# Fitting a nanobody to a proline-rich patch on a glycosyl hydrolase

Prolines, a leucine and a tryptophan offer plenty of nonpolar surface, but their side chains provide few hydrogen bonds to fix a partner in place. That was the problem at this site on a glycosyl hydrolase from Actinomycetota, where a nanobody had to fit such residues along with the polar groups among them. The structures and binding effects described here were all predicted by computer, and none was measured.

Target sequence: MLAASPTSGTVLATTSAGLLMSQDEGTTWTSLAPPEVAVLAAWADEETIVTSSAAGRLATSSDAGQTWTLHPKSIGPAEALWAGRTSDGQLEIIASVNGRVISTTDAGRTTQTLVQ

Starting nanobody: QVQLVETGGGLVQAGGSLRLSCAASGRAFSTLDIAWFRQAPGTEREFVALISLTGGTNYADSVKGRFVISRDNDKNMAYLQMNSLKSEDTAIYYCGASETYSPNPSSTRRPYDYWGQGTQVTVSS

Structure prediction before any mutation:
């Protein structure tokens, strides 16, 4: 799976070799080491990454993958993941889970169903 | 919110051993990095050992080979086994926890979000 930064050519890839990042539009790649194996990843901005494990446990980084927060509450196994910022700067995560679209602004502690 | 409580301190002869425990409550312990720091009178708190949420460890040079950090996520406990104790190890030992995971657990300057009250270790000759 691939995820491009909204403002740069920086790309994330979830692969069998782990989570990879390219800063040159796919020419060269470096490994990131999220706290759990990431099956989905998204950029919220230039430095903010959100990952999801297969079971839906979220990890976030605000320094482009150098350090991470592992959030304890799972959102469930997601098929797709998006990240961005609300107008007041909160990290917003949107995911498709079991045929529903959910959102969270607290990294999965609470969720709101947007579409079912 | 995480609350941390240290136990296991006490008086021990040089060359002896102690095991410190850090009990955590609140947030899921398995998502936290855990560290031990110590402070002798008139000094700043110094790093002793770290165990990350993934089990990676790092030690201060002064304790390498003598101290072993471990964790039991099922019991919400971290431990510091201190062997071959020296008078220089006399200090109040503090457990700290961080919500910030680092894949390279070598940093002694990371901010820690939660601290225990400390437990006194006194090593007599």
């Amino acid at each position: 799976m691939l995820a491009a930064s909204p403002t740069s050519g920086t790309v994330l890839a979830t692969t069998s070799a782990g989570l990879l990042m390219s800063q040159d539009e796919g020419t060269t790649w470096t490994s990131l080491a999220p706290p759990e194996v990431a099956v989905l990843a998204a950029w919220a901005d230039e430095e903010t990454i959100v990952t999801s494990s297969a079971a839906g446990r979220l990890a976030t980084s605000s320094d482009a993958g150098q350090t991470w927060t592992l959030h304890p509450k799972s959102i469930g196994p997601a098929e797709a993941l998006w990240a961005g910022r609300t107008s007041d700067g909160q990290l917003e995560i949107i995911a498709s889970v079991n045929g529903r679209v959910i959102s969270t602004t607290d990294a999965g502690r609470t969720t709101q169903t947007l579409v079912q | 919110q995480v609350q941390l409580v240290e136990t296991g301190g006490g008086l021990v002869q040089a060359g002896g051993s102690l095991r410190l425990s850090c009990a955590a409550s609140g947030r899921a312990f398995s998502t936290l990095d855990i560290a031990w720091f110590r402070q002798a009178p008139g000094t700043e708190r110094e790093f002793v050992a770290l165990i990350s949420l993934t089990g990676g460890t790092n030690y201060a040079d002064s304790v390498k080979g003598r101290f072993v950090i471990s964790r039991d996520n099922d019991k919400n406990m971290a431990y510091l086994q201190m062997n071959s104790l020296k008078s220089e190890d006399t200090a109040i030992y503090y457990c700290g926890a961080s919500e910030t995971y680092s894949p390279n657990p070598s940093s002694t300057r990371r901010p820690y979000d939660y601290w225990g009250q400390g437990t006194q270790v006194t090593v007599s000759s």

Numbering runs sequentially along each chain rather than following an antibody scheme. All three binding loops of the nanobody reached the site. In CDR1, Arg27 and Thr31 met target Leu70 and Pro72. In CDR2, Leu53 and Thr54 rested on target Pro35. In CDR3, Thr100, Tyr101 and Pro103 together covered target Ala33, Pro35, Thr67 and Trp68.

A script chose the changes, all in the nanobody. Each mutant was built from the current lead, meaning the best design so far, and compared with it.

## Leucine 53 to aspartate, serine 102 to phenylalanine

Predicted affinity for the Asp53 and Phe102 mutant fell sharply. Leu53 had nestled against target Pro35 and Leu70, while Ser102 in CDR3 only grazed target Thr67. The mutant could not be placed reliably. Burying a charge against nonpolar residues is costly, but the bulky phenylalanine may also have interfered.

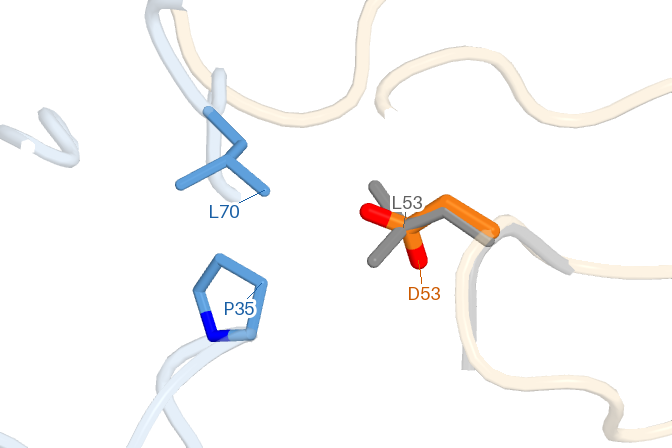
Leucine 53 to aspartate, overlaid on the earlier pose near target Pro35 and Leu70, with the old side chain gray, the new one orange and target residues blue. In every panel, a dashed line is a polar contact in that particular model; a bond that most other predictions lack is treated as absent in the text.

## Arginine 27 to isoleucine, tyrosine 101 to histidine

With Ile27 and His101 in place, modelled binding was greatly reduced. Arg27 had hydrogen-bonded to the backbone of target Leu70 and leaned on Pro72. Tyr101 had lain against target Pro35 and Trp68, its backbone hydrogen-bonded to that of Trp68. No dependable complex emerged, possibly because the smaller, more polar histidine covered that surface poorly.

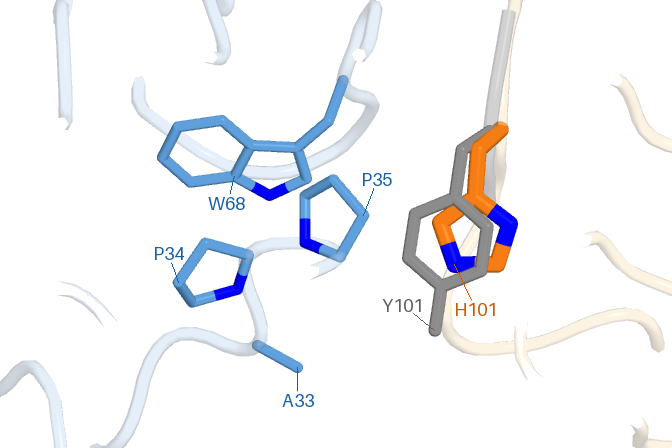
Tyrosine 101 to histidine, with target Ala33, Pro34, Pro35 and Trp68.

## Arginine 27 to phenylalanine, leucine 53 to tyrosine

According to the structural model, Phe27 and Tyr53 together strongly decreased binding and left the nanobody's position uncertain. A phenylalanine side chain cannot donate arginine's hydrogen bond, and tyrosine may have been too large for leucine's place against target Pro35 and Leu70.

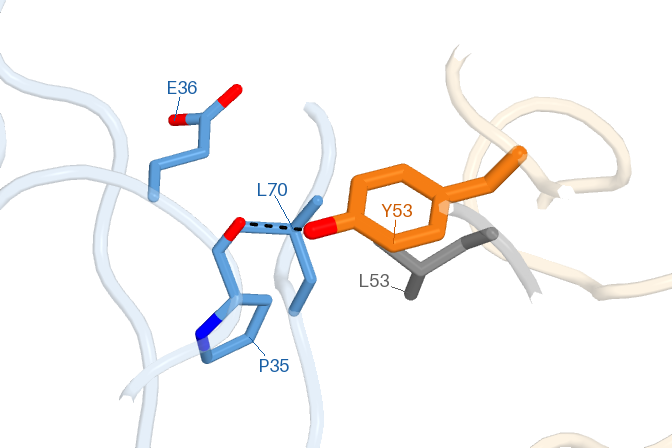
Leucine 53 to tyrosine, with target Pro35, Glu36 and Leu70.

## Glycine 56 to serine

Incorporating Ser56 left predicted affinity about the same. Neither glycine nor serine made a lasting contact with the target from this CDR2 position, which probably explains why the added hydroxyl mattered so little. The starting nanobody remained the current lead.

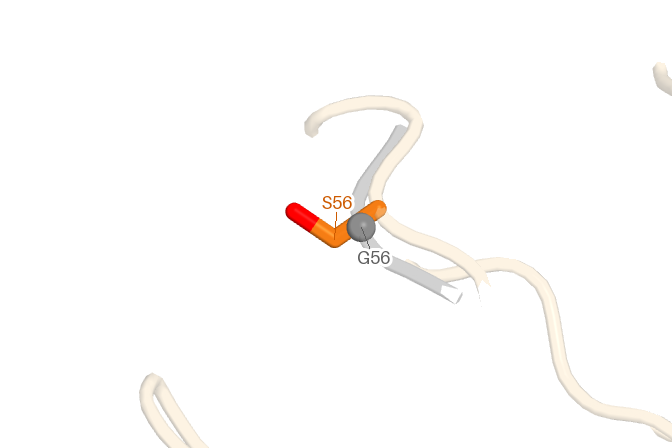
Glycine 56 to serine, with no target residue close enough to draw.

## Threonine 31 to serine, tyrosine 101 to tryptophan

Predicted affinity for the Ser31 and Trp101 mutant dropped steeply, and its placement was unreliable. Thr31 had sat against target Leu70 and Pro72, where serine would offer one methyl group fewer. Tryptophan kept position 101 aromatic, but its larger rings may not have fitted beside target Pro35 and Trp68.

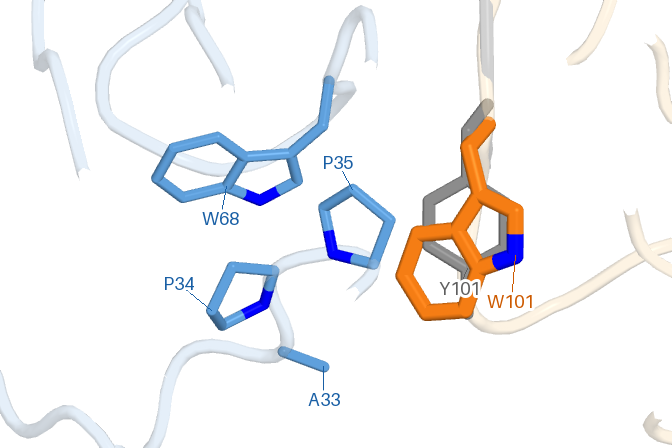
Tyrosine 101 to tryptophan, with target Ala33, Pro34, Pro35 and Trp68.

## Threonine 100 to methionine, tyrosine 101 to aspartate

With Met100 and Asp101 applied, binding was expected to be far weaker. Thr100 had touched target Thr67, beside the tyrosine's contact with Trp68. There was no trustworthy structure to inspect, but replacing a broad ring with a short acid plausibly sacrificed nonpolar packing. The methionine's share was unknown.

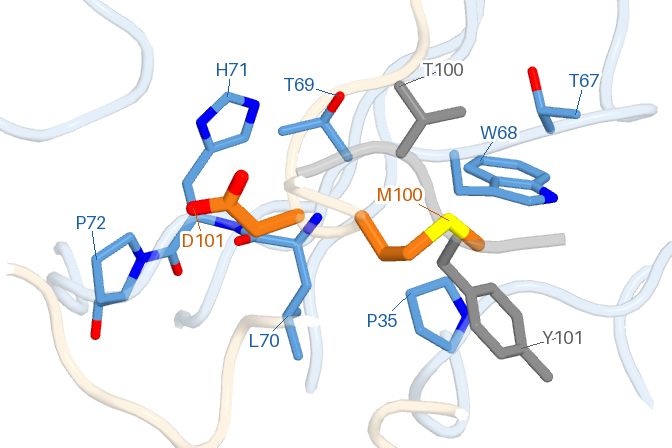
Tyrosine 101 to aspartate and threonine 100 to methionine, overlaid on the earlier pose near target Pro35, Thr67 and Trp68.

## Leucine 53 to methionine, tyrosine 101 to arginine

In the model, Met53 and Arg101 together greatly decreased binding, with no clear bound arrangement. Both original residues had contacted target Pro35. Methionine preserved leucine's nonpolar character, so the charged arginine seemed the likelier cause, although this pair could not establish that.

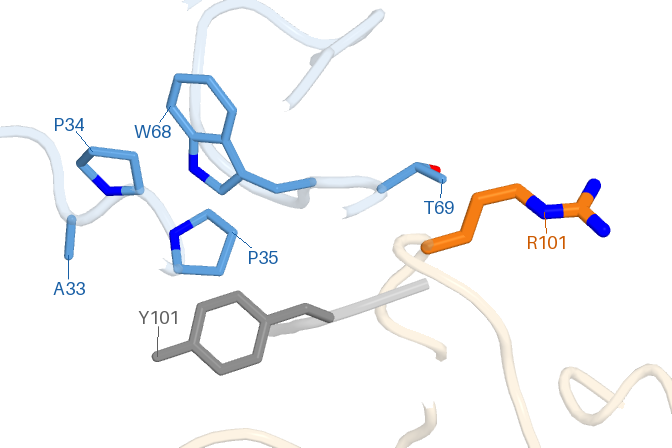
Tyrosine 101 to arginine, overlaid on the earlier pose near target Pro34, Pro35 and Trp68.

## Leucine 53 to arginine

Introducing Arg53 cut predicted affinity severely. This change alone was enough to leave the nanobody without a convincing position. Leucine's partners, target Pro35 and Leu70, have hydrocarbon side chains that presumably could not compensate for pulling a long, charged residue out of water.

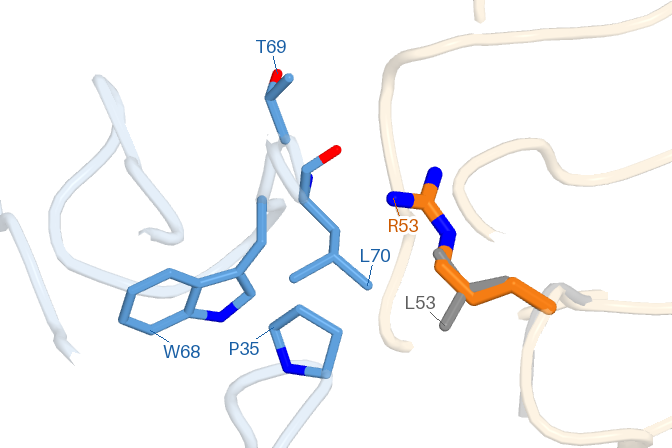
Leucine 53 to arginine, overlaid on the earlier pose near target Pro35, Trp68 and Leu70.

## Arginine 27 to valine, serine 102 to aspartate, threonine 108 to valine

Predicted affinity for the Val27, Asp102 and Val108 mutant went up, and it became the current lead. Asp102 settled against target Thr67, which serine had only brushed. Val27 gave up arginine's contacts with target Leu70 and Pro72, and position 108 in CDR3 had no stable contact before or after. Nanobody Pro103 also lost touch with target Trp68.

The contacts alone did not explain the gain, and no single change could be credited. The arginine's hydrogen bond was evidently dispensable in this combination.

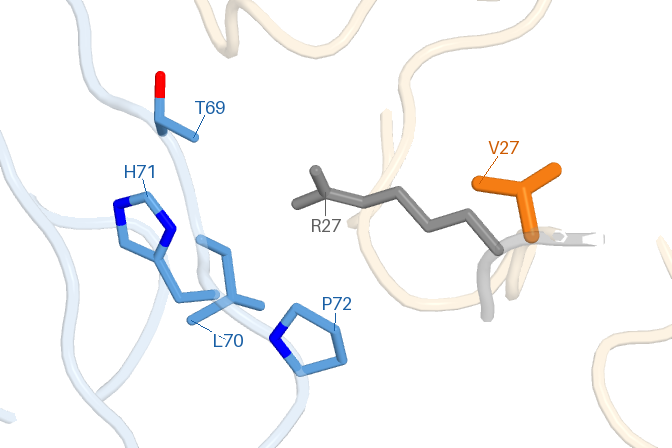
Arginine 27 to valine, with target Thr69, Leu70, His71 and Pro72.

## Tyrosine 101 to lysine

With Lys101 placed in the new lead, computed binding was much reduced, and no reliable complex formed. Lysine could in principle keep the backbone hydrogen bond to target Trp68. The loss therefore pointed to the side chain, with a flat ring probably suiting target Pro35 and Trp68 better than a flexible, charged chain.

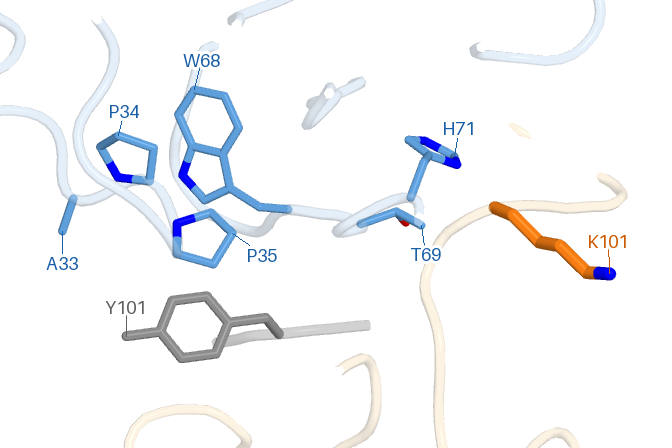
Tyrosine 101 to lysine, overlaid on the earlier pose near target Pro34, Pro35 and Trp68.

## Threonine 54 to leucine, tyrosine 101 to isoleucine, aspartate 102 to arginine

According to the model, Leu54, Ile101 and Arg102 together weakened binding drastically, leaving the geometry unresolved. Thr54 had only skimmed target Pro35 in the current lead. The other changes seemed more disruptive, removing the ring beside target Trp68 and reversing the charge beside Thr67.

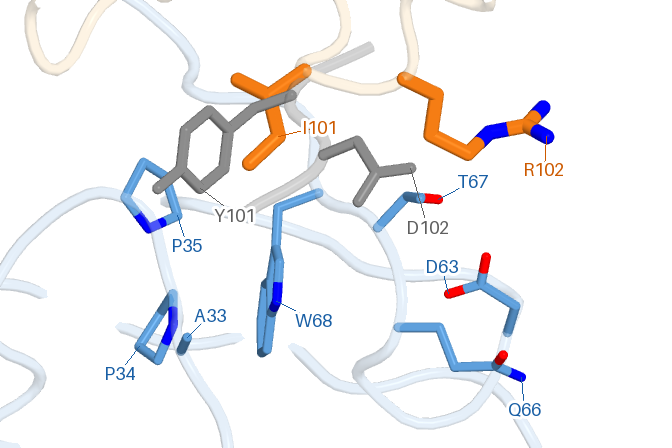
Tyrosine 101 to isoleucine and aspartate 102 to arginine, overlaid on the earlier pose near target Pro35, Thr67 and Trp68.

## Threonine 31 to asparagine, leucine 53 to valine, glutamate 99 to tryptophan

Incorporating Asn31, Val53 and Trp99 sharply reduced predicted affinity and gave no credible placement. Thr31 and Leu53 had shared target Leu70, which a more polar asparagine and a shorter valine might cover less well. Glu99 in CDR3 had made a backbone hydrogen bond with target Thr69, which tryptophan's bulk could have disturbed.

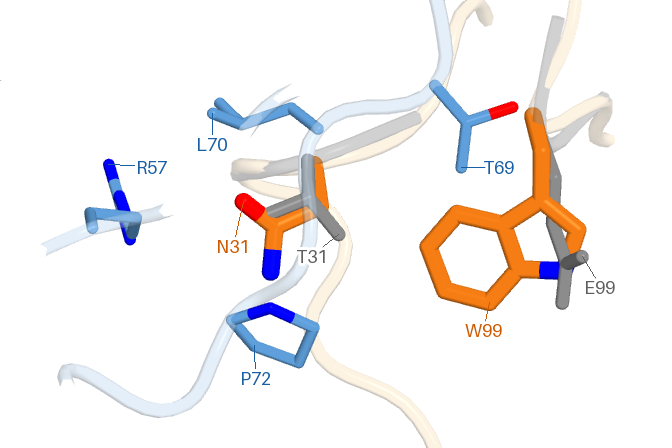
Glutamate 99 to tryptophan and threonine 31 to asparagine, overlaid on the earlier pose near target Thr69, Leu70 and Pro72.

## Tyrosine 101 to phenylalanine, aspartate 102 to arginine

Predicted affinity for the Phe101 and Arg102 mutant fell a long way, and its contacts could not be trusted. Phenylalanine retained the ring that had met target Pro35 and Trp68. The missing hydroxyl, the large positive residue beside target Thr67, or both could have been responsible.

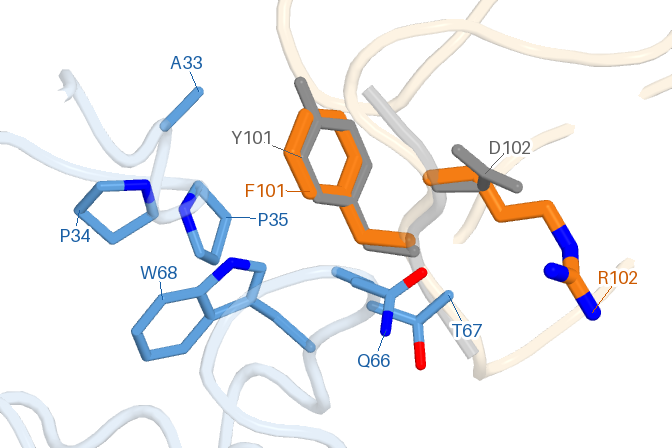
Tyrosine 101 to phenylalanine and aspartate 102 to arginine, with target Pro35, Thr67 and Trp68.

## Glutamate 99 to tryptophan, threonine 100 to histidine

With Trp99 and His100 applied, modelled binding was far poorer, with no well-defined complex. Glu99 and Thr100 had run alongside target Thr69 and Thr67. Adding bulky rings here may have displaced CDR3, including the neighboring backbone bond from Tyr101 to target Trp68.

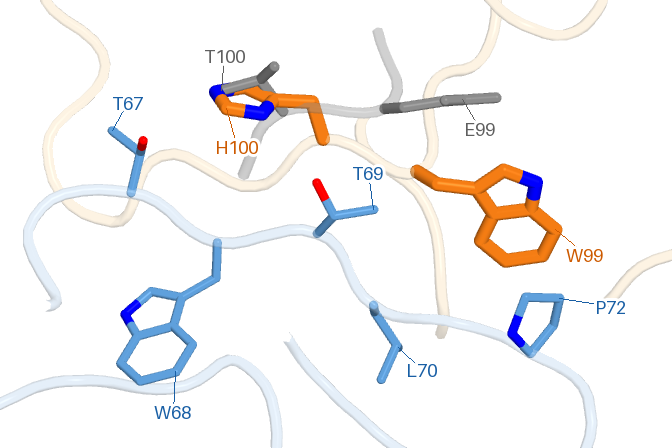
Glutamate 99 to tryptophan and threonine 100 to histidine, with target Thr67, Trp68 and Thr69.

## Proline 103 to phenylalanine

The model indicated that Phe103 greatly decreased binding, and it could not position this mutant with confidence. Pro103 had rested on target Ala33. Proline is compact and restricts the backbone, so phenylalanine could have crowded the contact or loosened the shape of CDR3.

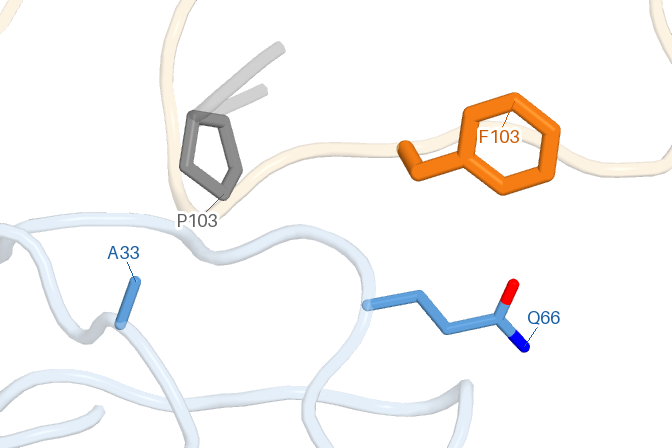
Proline 103 to phenylalanine, overlaid on the earlier pose near target Ala33 and Gln66.

## Threonine 31 to leucine, leucine 53 to methionine, tyrosine 101 to methionine

Introducing Leu31, Met53 and Met101 lowered expected affinity steeply and left the binding mode uncertain. The original residues had spanned target Pro35, Trp68, Leu70 and Pro72. All the replacements were nonpolar, suggesting that this surface required a matching shape as well as hydrophobicity.

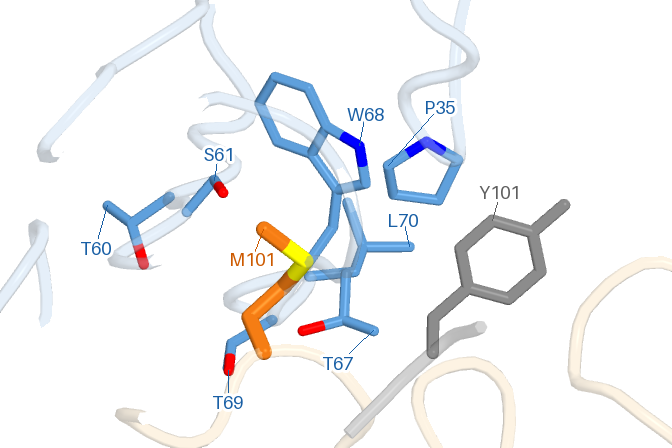
Tyrosine 101 to methionine, overlaid on the earlier pose near target Pro35, Trp68 and Leu70.

## Serine 30 to glutamate

Predicted affinity for the Glu30 mutant rose, making it the current lead. Ser30 in CDR1 had scarcely reached target Arg57 and Leu70. The longer, negatively charged glutamate formed a salt bridge with Arg57, a likely source of the gain. Nanobody Ala28 also came to rest on target Pro72.

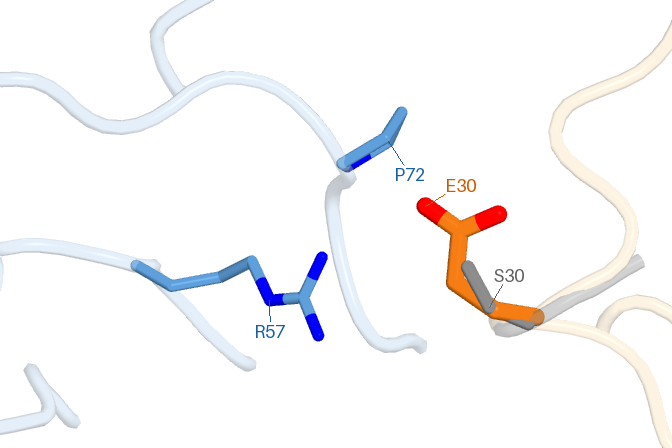
Serine 30 to glutamate, with target Arg57 and Pro72.

## Leucine 53 to methionine, glycine 56 to serine

With Met53 and Ser56 applied, predicted binding was enhanced, and both changes were kept. Methionine retained leucine's contacts with target Pro35 and Leu70, position 56 still had no steady partner, and nanobody Tyr101 gained a contact with target Pro34.

The flexible, unbranched methionine may have allowed a closer fit. Ser56 had been neutral in the starting design, but Met53 was never tested alone, so the gain belonged to the pair. Both earlier mutants containing Met53 had also lost Tyr101, which may explain their poor showing.

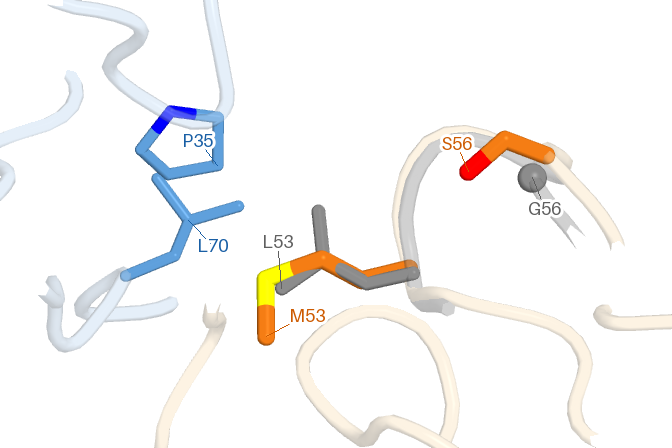
Leucine 53 to methionine and glycine 56 to serine, with target Pro35 and Leu70.

## What this target wants from a binder

The best design combined arginine 27 to valine, serine 30 to glutamate, leucine 53 to methionine, glycine 56 to serine, serine 102 to aspartate and threonine 108 to valine. Its predicted binding was far better than the starting nanobody's, and its interface was modelled with confidence.

Final nanobody: QVQLVETGGGLVQAGGSLRLSCAASGVAFETLDIAWFRQAPGTEREFVALISMTGSTNYADSVKGRFVISRDNDKNMAYLQMNSLKSEDTAIYYCGASETYDPNPSSVRRPYDYWGQGTQVTVSS

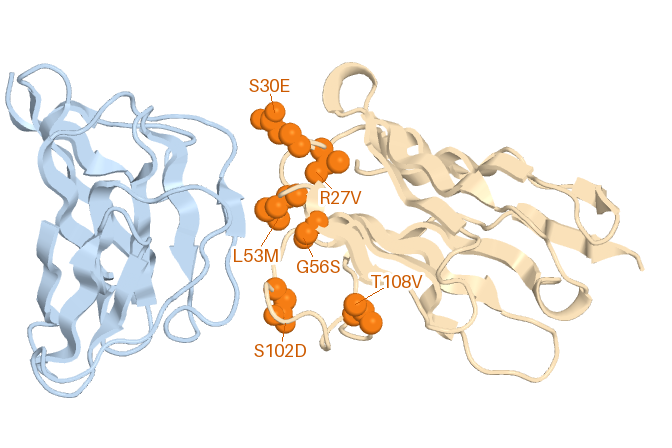
The final complex, with the target pale blue, the nanobody pale orange and side chains that differ from the start as orange spheres.

The predictions favored tyrosine at nanobody position 101, lying against target Pro34, Pro35 and Trp68 and pairing with the Trp68 backbone. Every mutant that replaced it fared far worse, although only lysine was tested alone. They also favored methionine or leucine at position 53, a flexible nonpolar side chain spanning target Pro35 and Leu70.

Around that core, the preferred residues were compact: Ala28 and Thr31 on target Pro72, Thr54 on target Pro35, Thr100 and Asp102 on target Thr67, and Pro103 on target Ala33. Glutamate at position 30, able to reach target Arg57, was the only change predicted to help by itself.

The clearest things to avoid were a positive charge at position 53 or 101 and a bulky ring in place of Pro103. Acids at 53 or 101, large residues at 99 and 100, and arginine at 102 were also disfavored in the predictions, though only in combination with other changes.